An arginine stands out on a helix of the target, an actinomycete YCII-related domain-containing protein, in a patch otherwise rich in glutamates and dotted with leucines. The binder facing it is a nanobody, numbered sequentially rather than by an antibody scheme. All structures and binding effects here are computed and still await experimental confirmation.

Target sequence: MATFAVTYTYSDATTAGRDEHRPRHVEFLKSVFEEGLLVKSGPFGPEEAPGALLIIKGENKVEVETLMNRDPFHQNNLIDQREIRQWNIFFGADQN

Starting nanobody: QVQLVESGGGLVQPGGSLRLSCVASGFTSEFPRENWFRQAPGKEREFVAGVLIFLKLEYYADSVKGRFTVSRDDAKNTVYLQMNSLKPEDTGVYYCKRSDRGGGEELWGQGTQVTVSS

The two are predicted to dock like this:
């Protein structure tokens, strides 16, 4: 079981679409959280380029990619760039 | 407690098919993550396919995508691995694994041998 850093980059062109789909996006994230796979998530601060960080547990990158493809933001082409990278936690692994 | 038993391995010619079963016994609601691994002689175990049972999400290694399919029979608490278009490089011992939601506890089956040879 490994941990992955998932980053989204948004463009301003998709703000309205993201607002429209946000309830379903949140419902998706809740289901992932209830299965113990979502550790933490949230948008970057207002001074950063628009985007989000999600910390996801999975057996491997294939699992995480397949899971995250179910995100309504992904399915509706509302994410400008998505990166999924294995994240080796050196400090704080037991602090959730 | 949960126990896992694999079955369905055997000797098959290239291009053939096999269906593996992983039967889980005990209270499996605490172990919703099921994965198949395989190990060829002298190599490390490698991921083959998996399922998040309650999310109904199936995923596959690139080397088997389109040839292997995971399915479930929830009444029998069984996960199947249908292996089609088998190649010699698919040869190995196939293991099923179950994990709890947090990933802190893992359960392994004993393995079933698959041999693809002329």
């Amino acid at each position: 079981m490994a941990t992955f850093a998932v980053t989204y980059t948004y463009s301003d062109a998709t703000t309205a679409g993201r607002d429209e789909h946000r309830p379903r996006h949140v419902e998706f994230l809740k289901s992932v959280f209830e299965e113990g796979l979502l550790v933490k998530s949230g948008p970057f601060g207002p001074e950063e380029a628009p985007g989000a960080l999600l910390i996801i547990k999975g057996e491997n990158k294939v699992e995480v990619e397949t899971l995250m493809n179910r995100d309504p933001f992904h399915q509706n082409n509302l994410i400008d760039q998505r990166e999924i990278r294995q994240w080796n936690i050196f400090f704080g692994a037991d602090q959730n | 407690q949960v126990q896992l038993v694999e079955s369905g391995g055997g000797l098959v010619q290239p291009g053939g098919s096999l269906r593996l079963s992983c039967v889980a016994s005990g209270f499996t609601s605490e172990f919703p993550r099921e994965n198949w691994f395989r190990q060829a002689p002298g190599k490390e175990r490698e991921f083959v396919a998996g399922v998040l049972i309650f999310l109904k999400l199936e995923y596959y290694a690139d080397s088997v995508k389109g040839r292997f399919t995971v399915s479930r029979d929830d009444a029998k608490n069984t996960v199947y691995l249908q292996m089609n278009s088998l190649k010699p490089e698919d040869t190995g011992v196939y293991y099923c694994k179950r994990s709890d939601r947090g990933g802190g506890e893992e359960l392994w089956g004993q393995g079933t041998q698959v041999t693809v040879s002329s």

Mutations are always in the nanobody, and each variant is built on and compared with the running best, initially the starting design.

The first variant is Arg33Gln/Lys97Gln. Arg33 in CDR1 lies against target Met1 and forms a salt bridge with target Glu63, while Lys97 in CDR3 pairs with target Glu59. The variant is predicted to destabilize the complex. The nanobody settles in a different pose, with Gln33 against target Pro23 and Val26 and Gln97 grazing target Glu27. Neutral amides cannot form salt bridges, which probably weakens the hold on the original site.

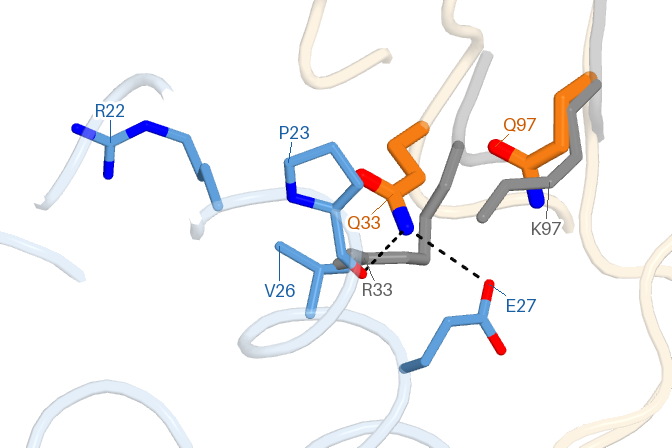
Arg33Gln/Lys97Gln near target Pro23, Val26 and Glu27, with the old binder laid onto the new pose, old side chains gray, new ones orange and target residues blue. Dashes in these pictures mark polar contacts in a single prediction; the discussion ignores those that don't recur across predictions.

Phe54Arg/Glu106Asp changes a CDR2 ring resting on target Glu35 and a CDR3 acid close to the like-charged target Glu59. This pair is predicted to stabilize the complex and becomes the running best. Arg54 keeps the packing on Glu35 and adds a salt bridge, Asp106 makes no steady contact, and binder Leu52 now reaches target Glu63. Better charge matching at either position could explain the gain.

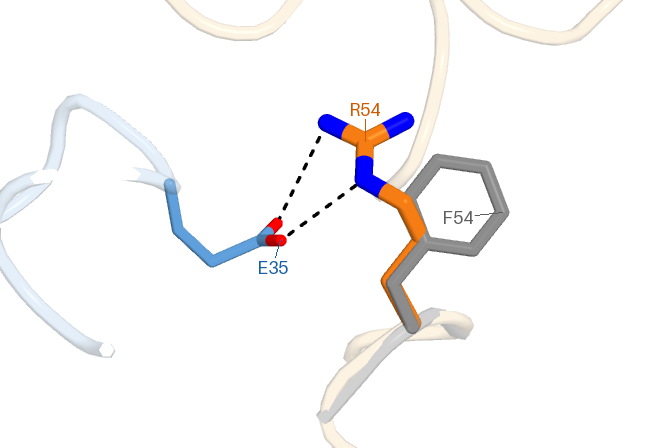
Phe54Arg beside target Glu35.

In Asn35Glu/Leu52Gly/Ser99Asp, binder Asn35 and Ser99 start out by target Glu59, the serine only just touching, and Leu52 sits against target Leu37 and Glu63. Strong destabilization is predicted, and no reliable pose emerges. The new acids may repel Glu59, while glycine removes a hydrophobic side chain from the middle of the interface.

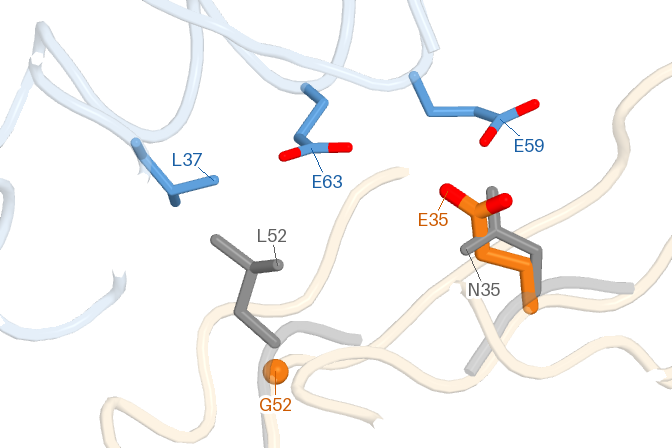
Leu52Gly and Asn35Glu laid onto the earlier pose, with target Leu37, Glu59 and Glu63.

Asn35Asp/Leu57Arg alters the same neighbor of target Glu59, along with the CDR2 leucine lying across target Thr66, Leu67 and Arg70. The complex is predicted to be greatly destabilized, with its pose left uncertain. Plausibly, each mutation brings like charges together: aspartate near Glu59 and arginine near Arg70.

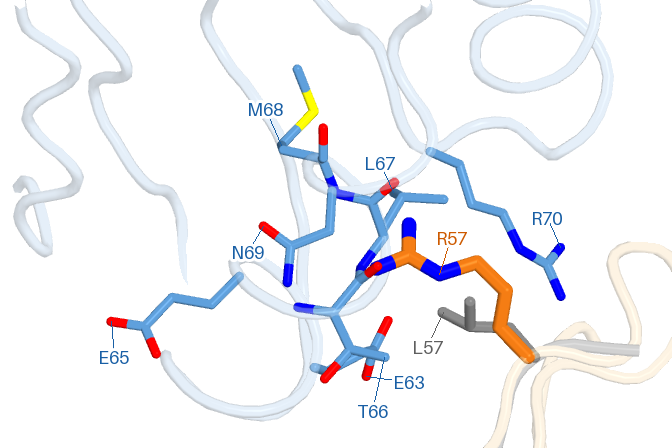
Leu57Arg laid onto the earlier pose, beside target Thr66, Leu67 and Arg70.

Next comes Lys56Asn/Leu57Val/Gly102Glu. Binder Lys56 has a backbone hydrogen bond to target Arg70, Leu57 covers the same helix, and Gly102 has a backbone hydrogen bond to target Lys57. Predicted stability is essentially unchanged, so the running best stays. Val57 keeps the leucine's partners, but Asn56 and Glu102 only brush theirs. Elsewhere, binder Leu52 gains target Leu67, Leu55 gains target Ser31, and Arg101 bonds to the backbone of target Glu35. Gains and losses may cancel.

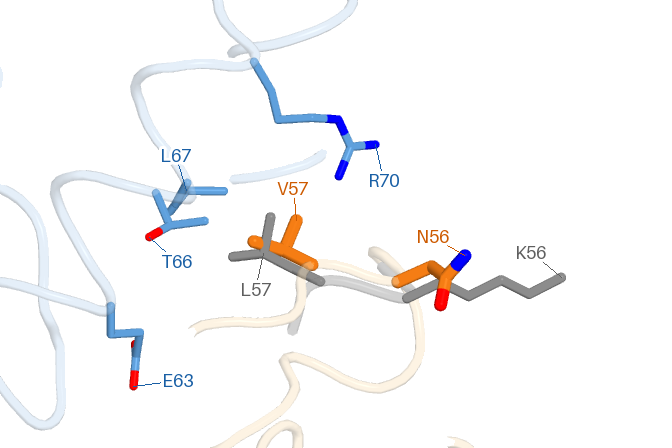
Leu57Val and Lys56Asn by target Thr66, Leu67 and Arg70.

Arg54Tyr/Leu57Phe/Lys97Leu replaces the salt-bridge partners of target Glu35 and Glu59 and the leucine on the Arg70 helix. These mutations are predicted to destabilize the complex severely, leaving no dependable pose. Loss of charge pairing is a likely cause, and the phenylalanine may also fit poorly.

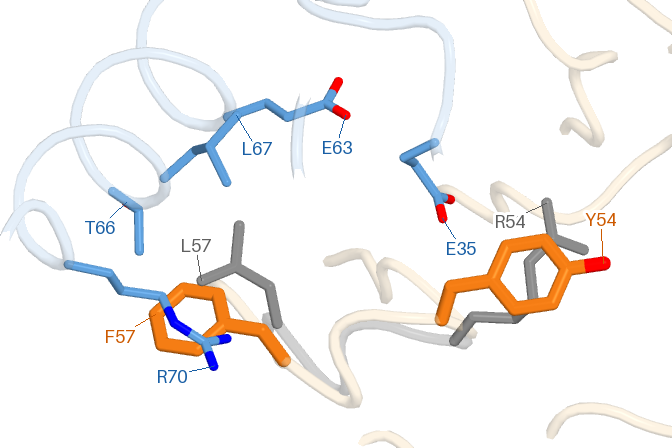
Leu57Phe and Arg54Tyr, with target Glu35, Thr66, Leu67 and Arg70.

Pro32Leu/Lys56Asn/Leu57Val combines the CDR2 pair facing target Arg70 with a change to a CDR1 proline that skims target Glu35. The prediction is a more stable complex, and all three mutations carry forward. Leu32 rests on target Leu37, Asn56 retains the backbone bond, and Val57 keeps its helix contacts. Binder Arg33 trades target Met1 for a salt bridge with target Glu59, while Leu52 and Leu55 again reach target Leu67 and Ser31. The leucine-to-leucine contact is an appealing explanation, although this variant also differs from its earlier relative in keeping Gly102.

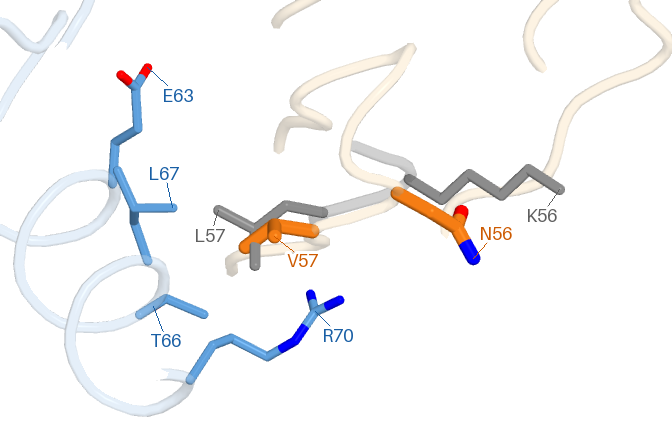
Leu57Val and Lys56Asn alongside target Glu63, Thr66, Leu67 and Arg70.

Of the residues changed in Phe31Ile/Glu58Ile/Gly104Leu, only Glu58 meets the target, lightly, at Thr66. The variant is predicted to leave stability about where it is and is not kept. Ile58 remains marginal and the others make no steady contact, so the added hydrophobic groups apparently have nothing to bury against.

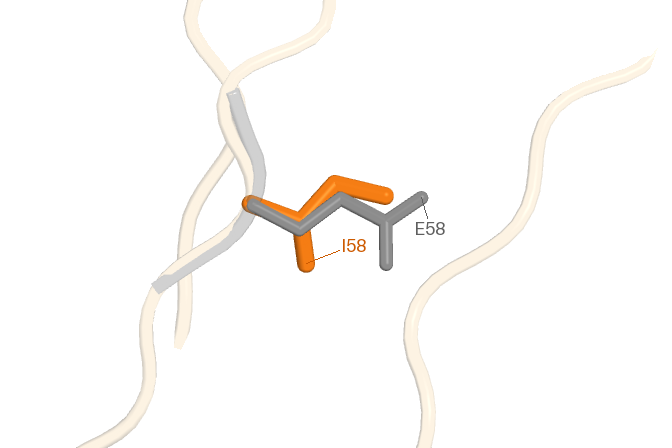
Glu58Ile, with no target residue close enough to draw.

Arg33Trp/Val57Ile/Tyr59Gln changes the arginine bridging target Glu59 and Glu63, the valine on the helix, and a CDR2 tyrosine that covers target Val62, Glu63 and Thr66 and hydrogen-bonds to Glu63. A large destabilization is predicted, and the nanobody cannot be placed with confidence. Tryptophan offers the acids no countercharge, and glutamine probably cannot replace the ring's broad packing.

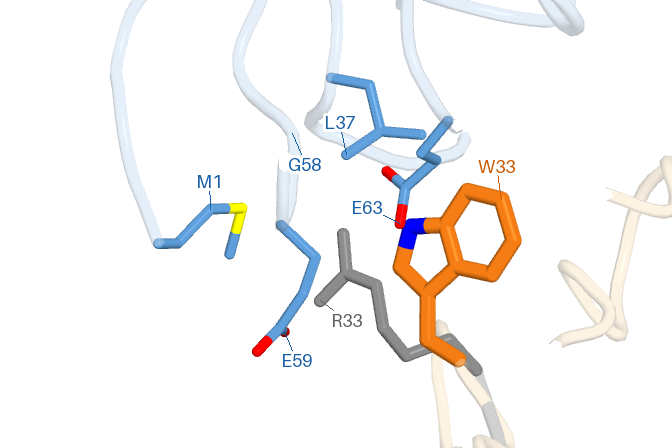
Arg33Trp laid onto the earlier pose, near target Leu37, Glu59 and Glu63.

Thr28Ile/Gly103Thr involves CDR1 and CDR3 residues without steady target contacts. It is predicted neither to stabilize nor to destabilize the complex appreciably, and the running best stands. The replacements also stay clear of the target, which likely explains the indifference.

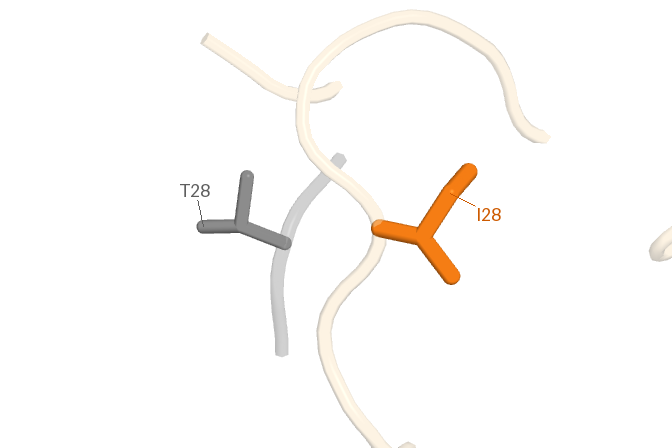
Thr28Ile, with no target residue within drawing range.

In Leu32Phe/Leu52Met/Ser99Gln, both binder leucines touch target Leu37, Leu52 also meets target Glu63 and Leu67, and Ser99 grazes target Glu59. The combination is predicted to destabilize the complex sharply. Without a trustworthy pose the cause is unclear, but bulkier or longer side chains may crowd a snug fit.

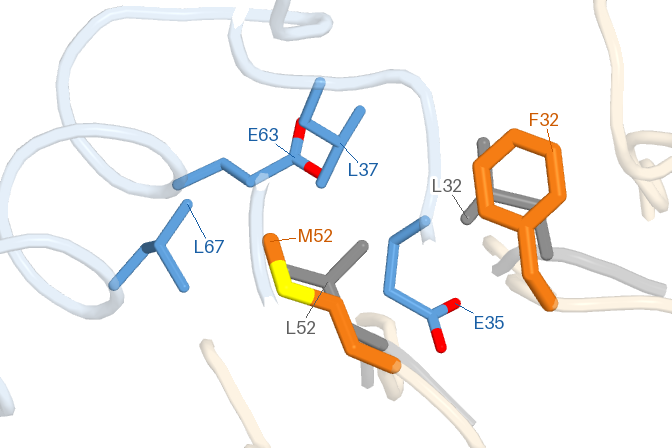
Leu52Met and Leu32Phe around target Leu37, Glu63 and Leu67.

Leu32Phe/Arg33Leu/Arg54Thr changes the leucine on target Leu37 and the arginines paired with target Glu59, Glu63 and Glu35. Here the complex is predicted to be far less stable, with no convincing pose. Stripping positive charge from this acidic site may be reason enough, so the phenylalanine's share is unknown.

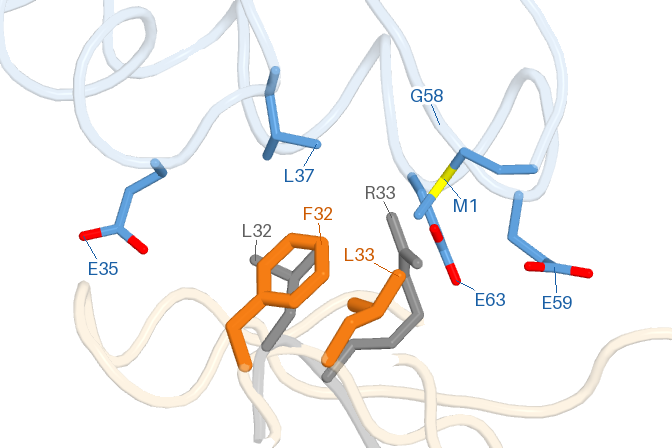
Arg33Leu and Leu32Phe, with target Glu35, Leu37, Glu59 and Glu63.

Arg33Phe/Asn56Ser/Tyr59Phe alters the binder's salt-bridging and hydrogen-bonding partners of target Glu63, plus the residue whose backbone binds target Arg70. It is predicted to destabilize the complex greatly. Ser56 keeps the backbone bond and Phe33 lies against target Met1, Leu37 and Glu63, but the Arg33 salt bridges and the tyrosine's hydrogen bond vanish. Binder Leu52 and Val57 also lose some helix packing. New contacts, including a hydrogen bond from binder Asn35 to Glu63, apparently cannot compensate.

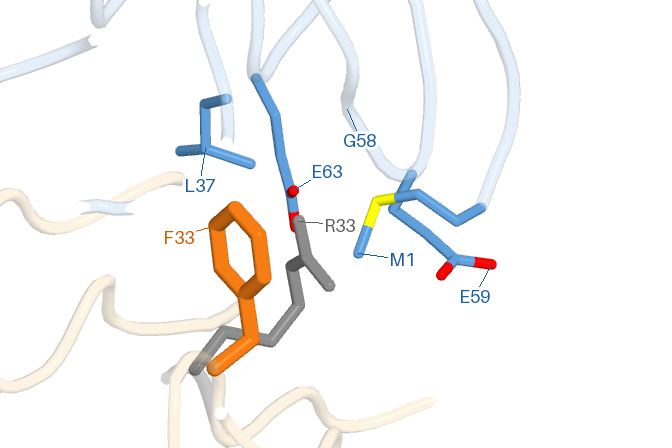
Arg33Phe among target Met1, Leu37, Glu59 and Glu63.

Phe31Pro/Glu34Met/Glu58Ala changes two CDR1 residues with no steady target contact and the glutamate brushing target Thr66. The variant is predicted to stabilize the complex and becomes the running best. The new residues engage the target no more than the old, while binder Arg33 adds packing on target Glu63 and framework Phe47 leaves target Val62. These contacts do not readily explain the gain; reduced negative charge or altered loop shape might.

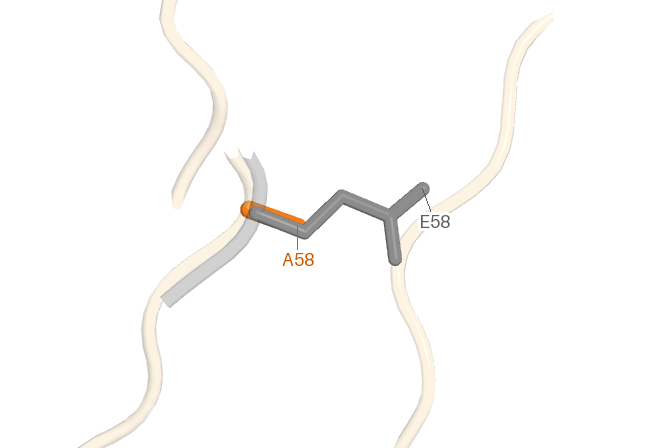
Glu58Ala, with no target residue near enough to show.

In Leu55Lys/Asn56Trp/Val57Tyr, binder Leu55 starts against target Ser31 and Glu35, Asn56 now only skims target Arg70, and Val57 spans target Thr66, Leu67 and Arg70. Destabilization of the complex is predicted. Lys55 and Trp56 find no steady partner, Tyr57 loses Thr66, and binder Asn35 loses a hydrogen bond to target Glu59. The larger residues seem to seat this loop less well, and a lysine placed near an acid does not necessarily pair with it.

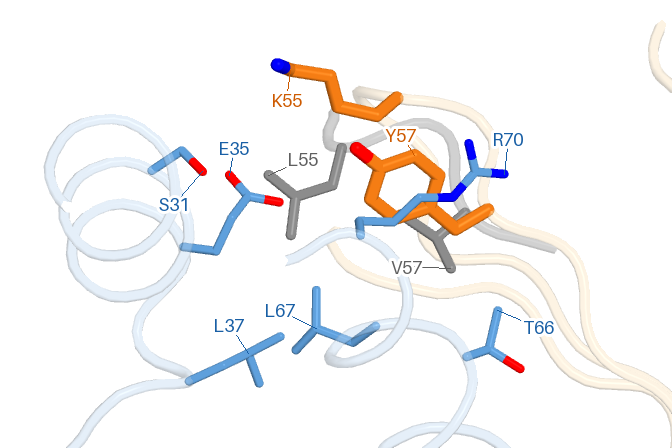
Val57Tyr and Leu55Lys, with target Ser31, Glu35, Thr66, Leu67 and Arg70.

Asn56Asp/Tyr59His/Arg101Asn changes the light contact with target Arg70, the tyrosine on target Glu63, and a CDR3 arginine paired with target Glu35. This set is predicted to destabilize the complex. Asp56 makes a backbone bond to Arg70 and His59 preserves the tyrosine's contacts, but Asn101 bonds only to the backbone of Glu35, and binder Asn35 loses its bond to target Glu59. The missing salt bridge and more negative charge are plausible causes.

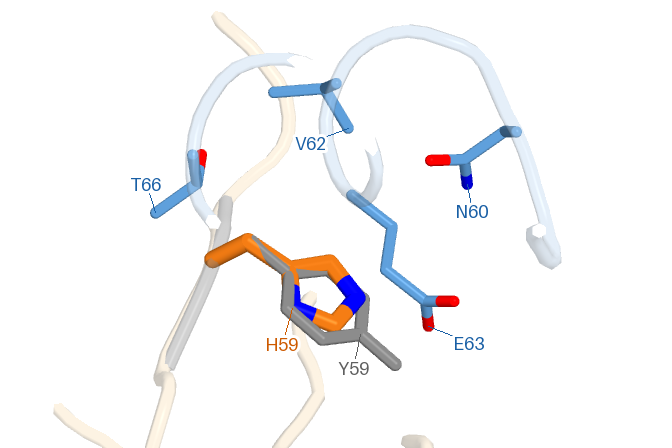
Tyr59His against target Val62, Glu63 and Thr66.

The best design overall carries Phe54Arg/Glu106Asp, Pro32Leu/Lys56Asn/Leu57Val and Phe31Pro/Glu34Met/Glu58Ala. Its complex is predicted to be far more stable than the starting one, with a confidently modelled interface.

Final nanobody: QVQLVESGGGLVQPGGSLRLSCVASGFTSEPLRMNWFRQAPGKEREFVAGVLIRLNVAYYADSVKGRFTVSRDDAKNTVYLQMNSLKPEDTGVYYCKRSDRGGGEDLWGQGTQVTVSS

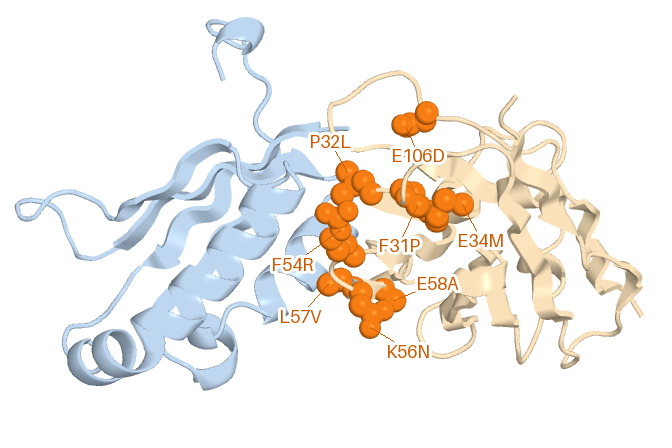
The final complex, with the target pale blue, the binder pale orange and side chains that differ from the start as orange spheres.

Because the mutations come in groups, individual preferences remain inferences. The predictions favor positive side chains facing the target's glutamates: binder Arg33 for Glu59 and Glu63, Lys97 for Glu59, and Arg54 and Arg101 for Glu35. They favor moderate aliphatic side chains for packing, with binder Leu32 and Leu52 on target Leu37, Leu55 by target Ser31, and valine or leucine at binder position 57 on target Thr66, Leu67 and Arg70. Binder Tyr59 supplies both a ring and a hydrogen bond for target Glu63, and neutral Asn35 bonds to target Glu59. The predictions disfavor removing the salt bridges, adding acids near target Glu59, where binder Asp106 still lies close, and putting glycine at binder position 52 or bulky residues at 57.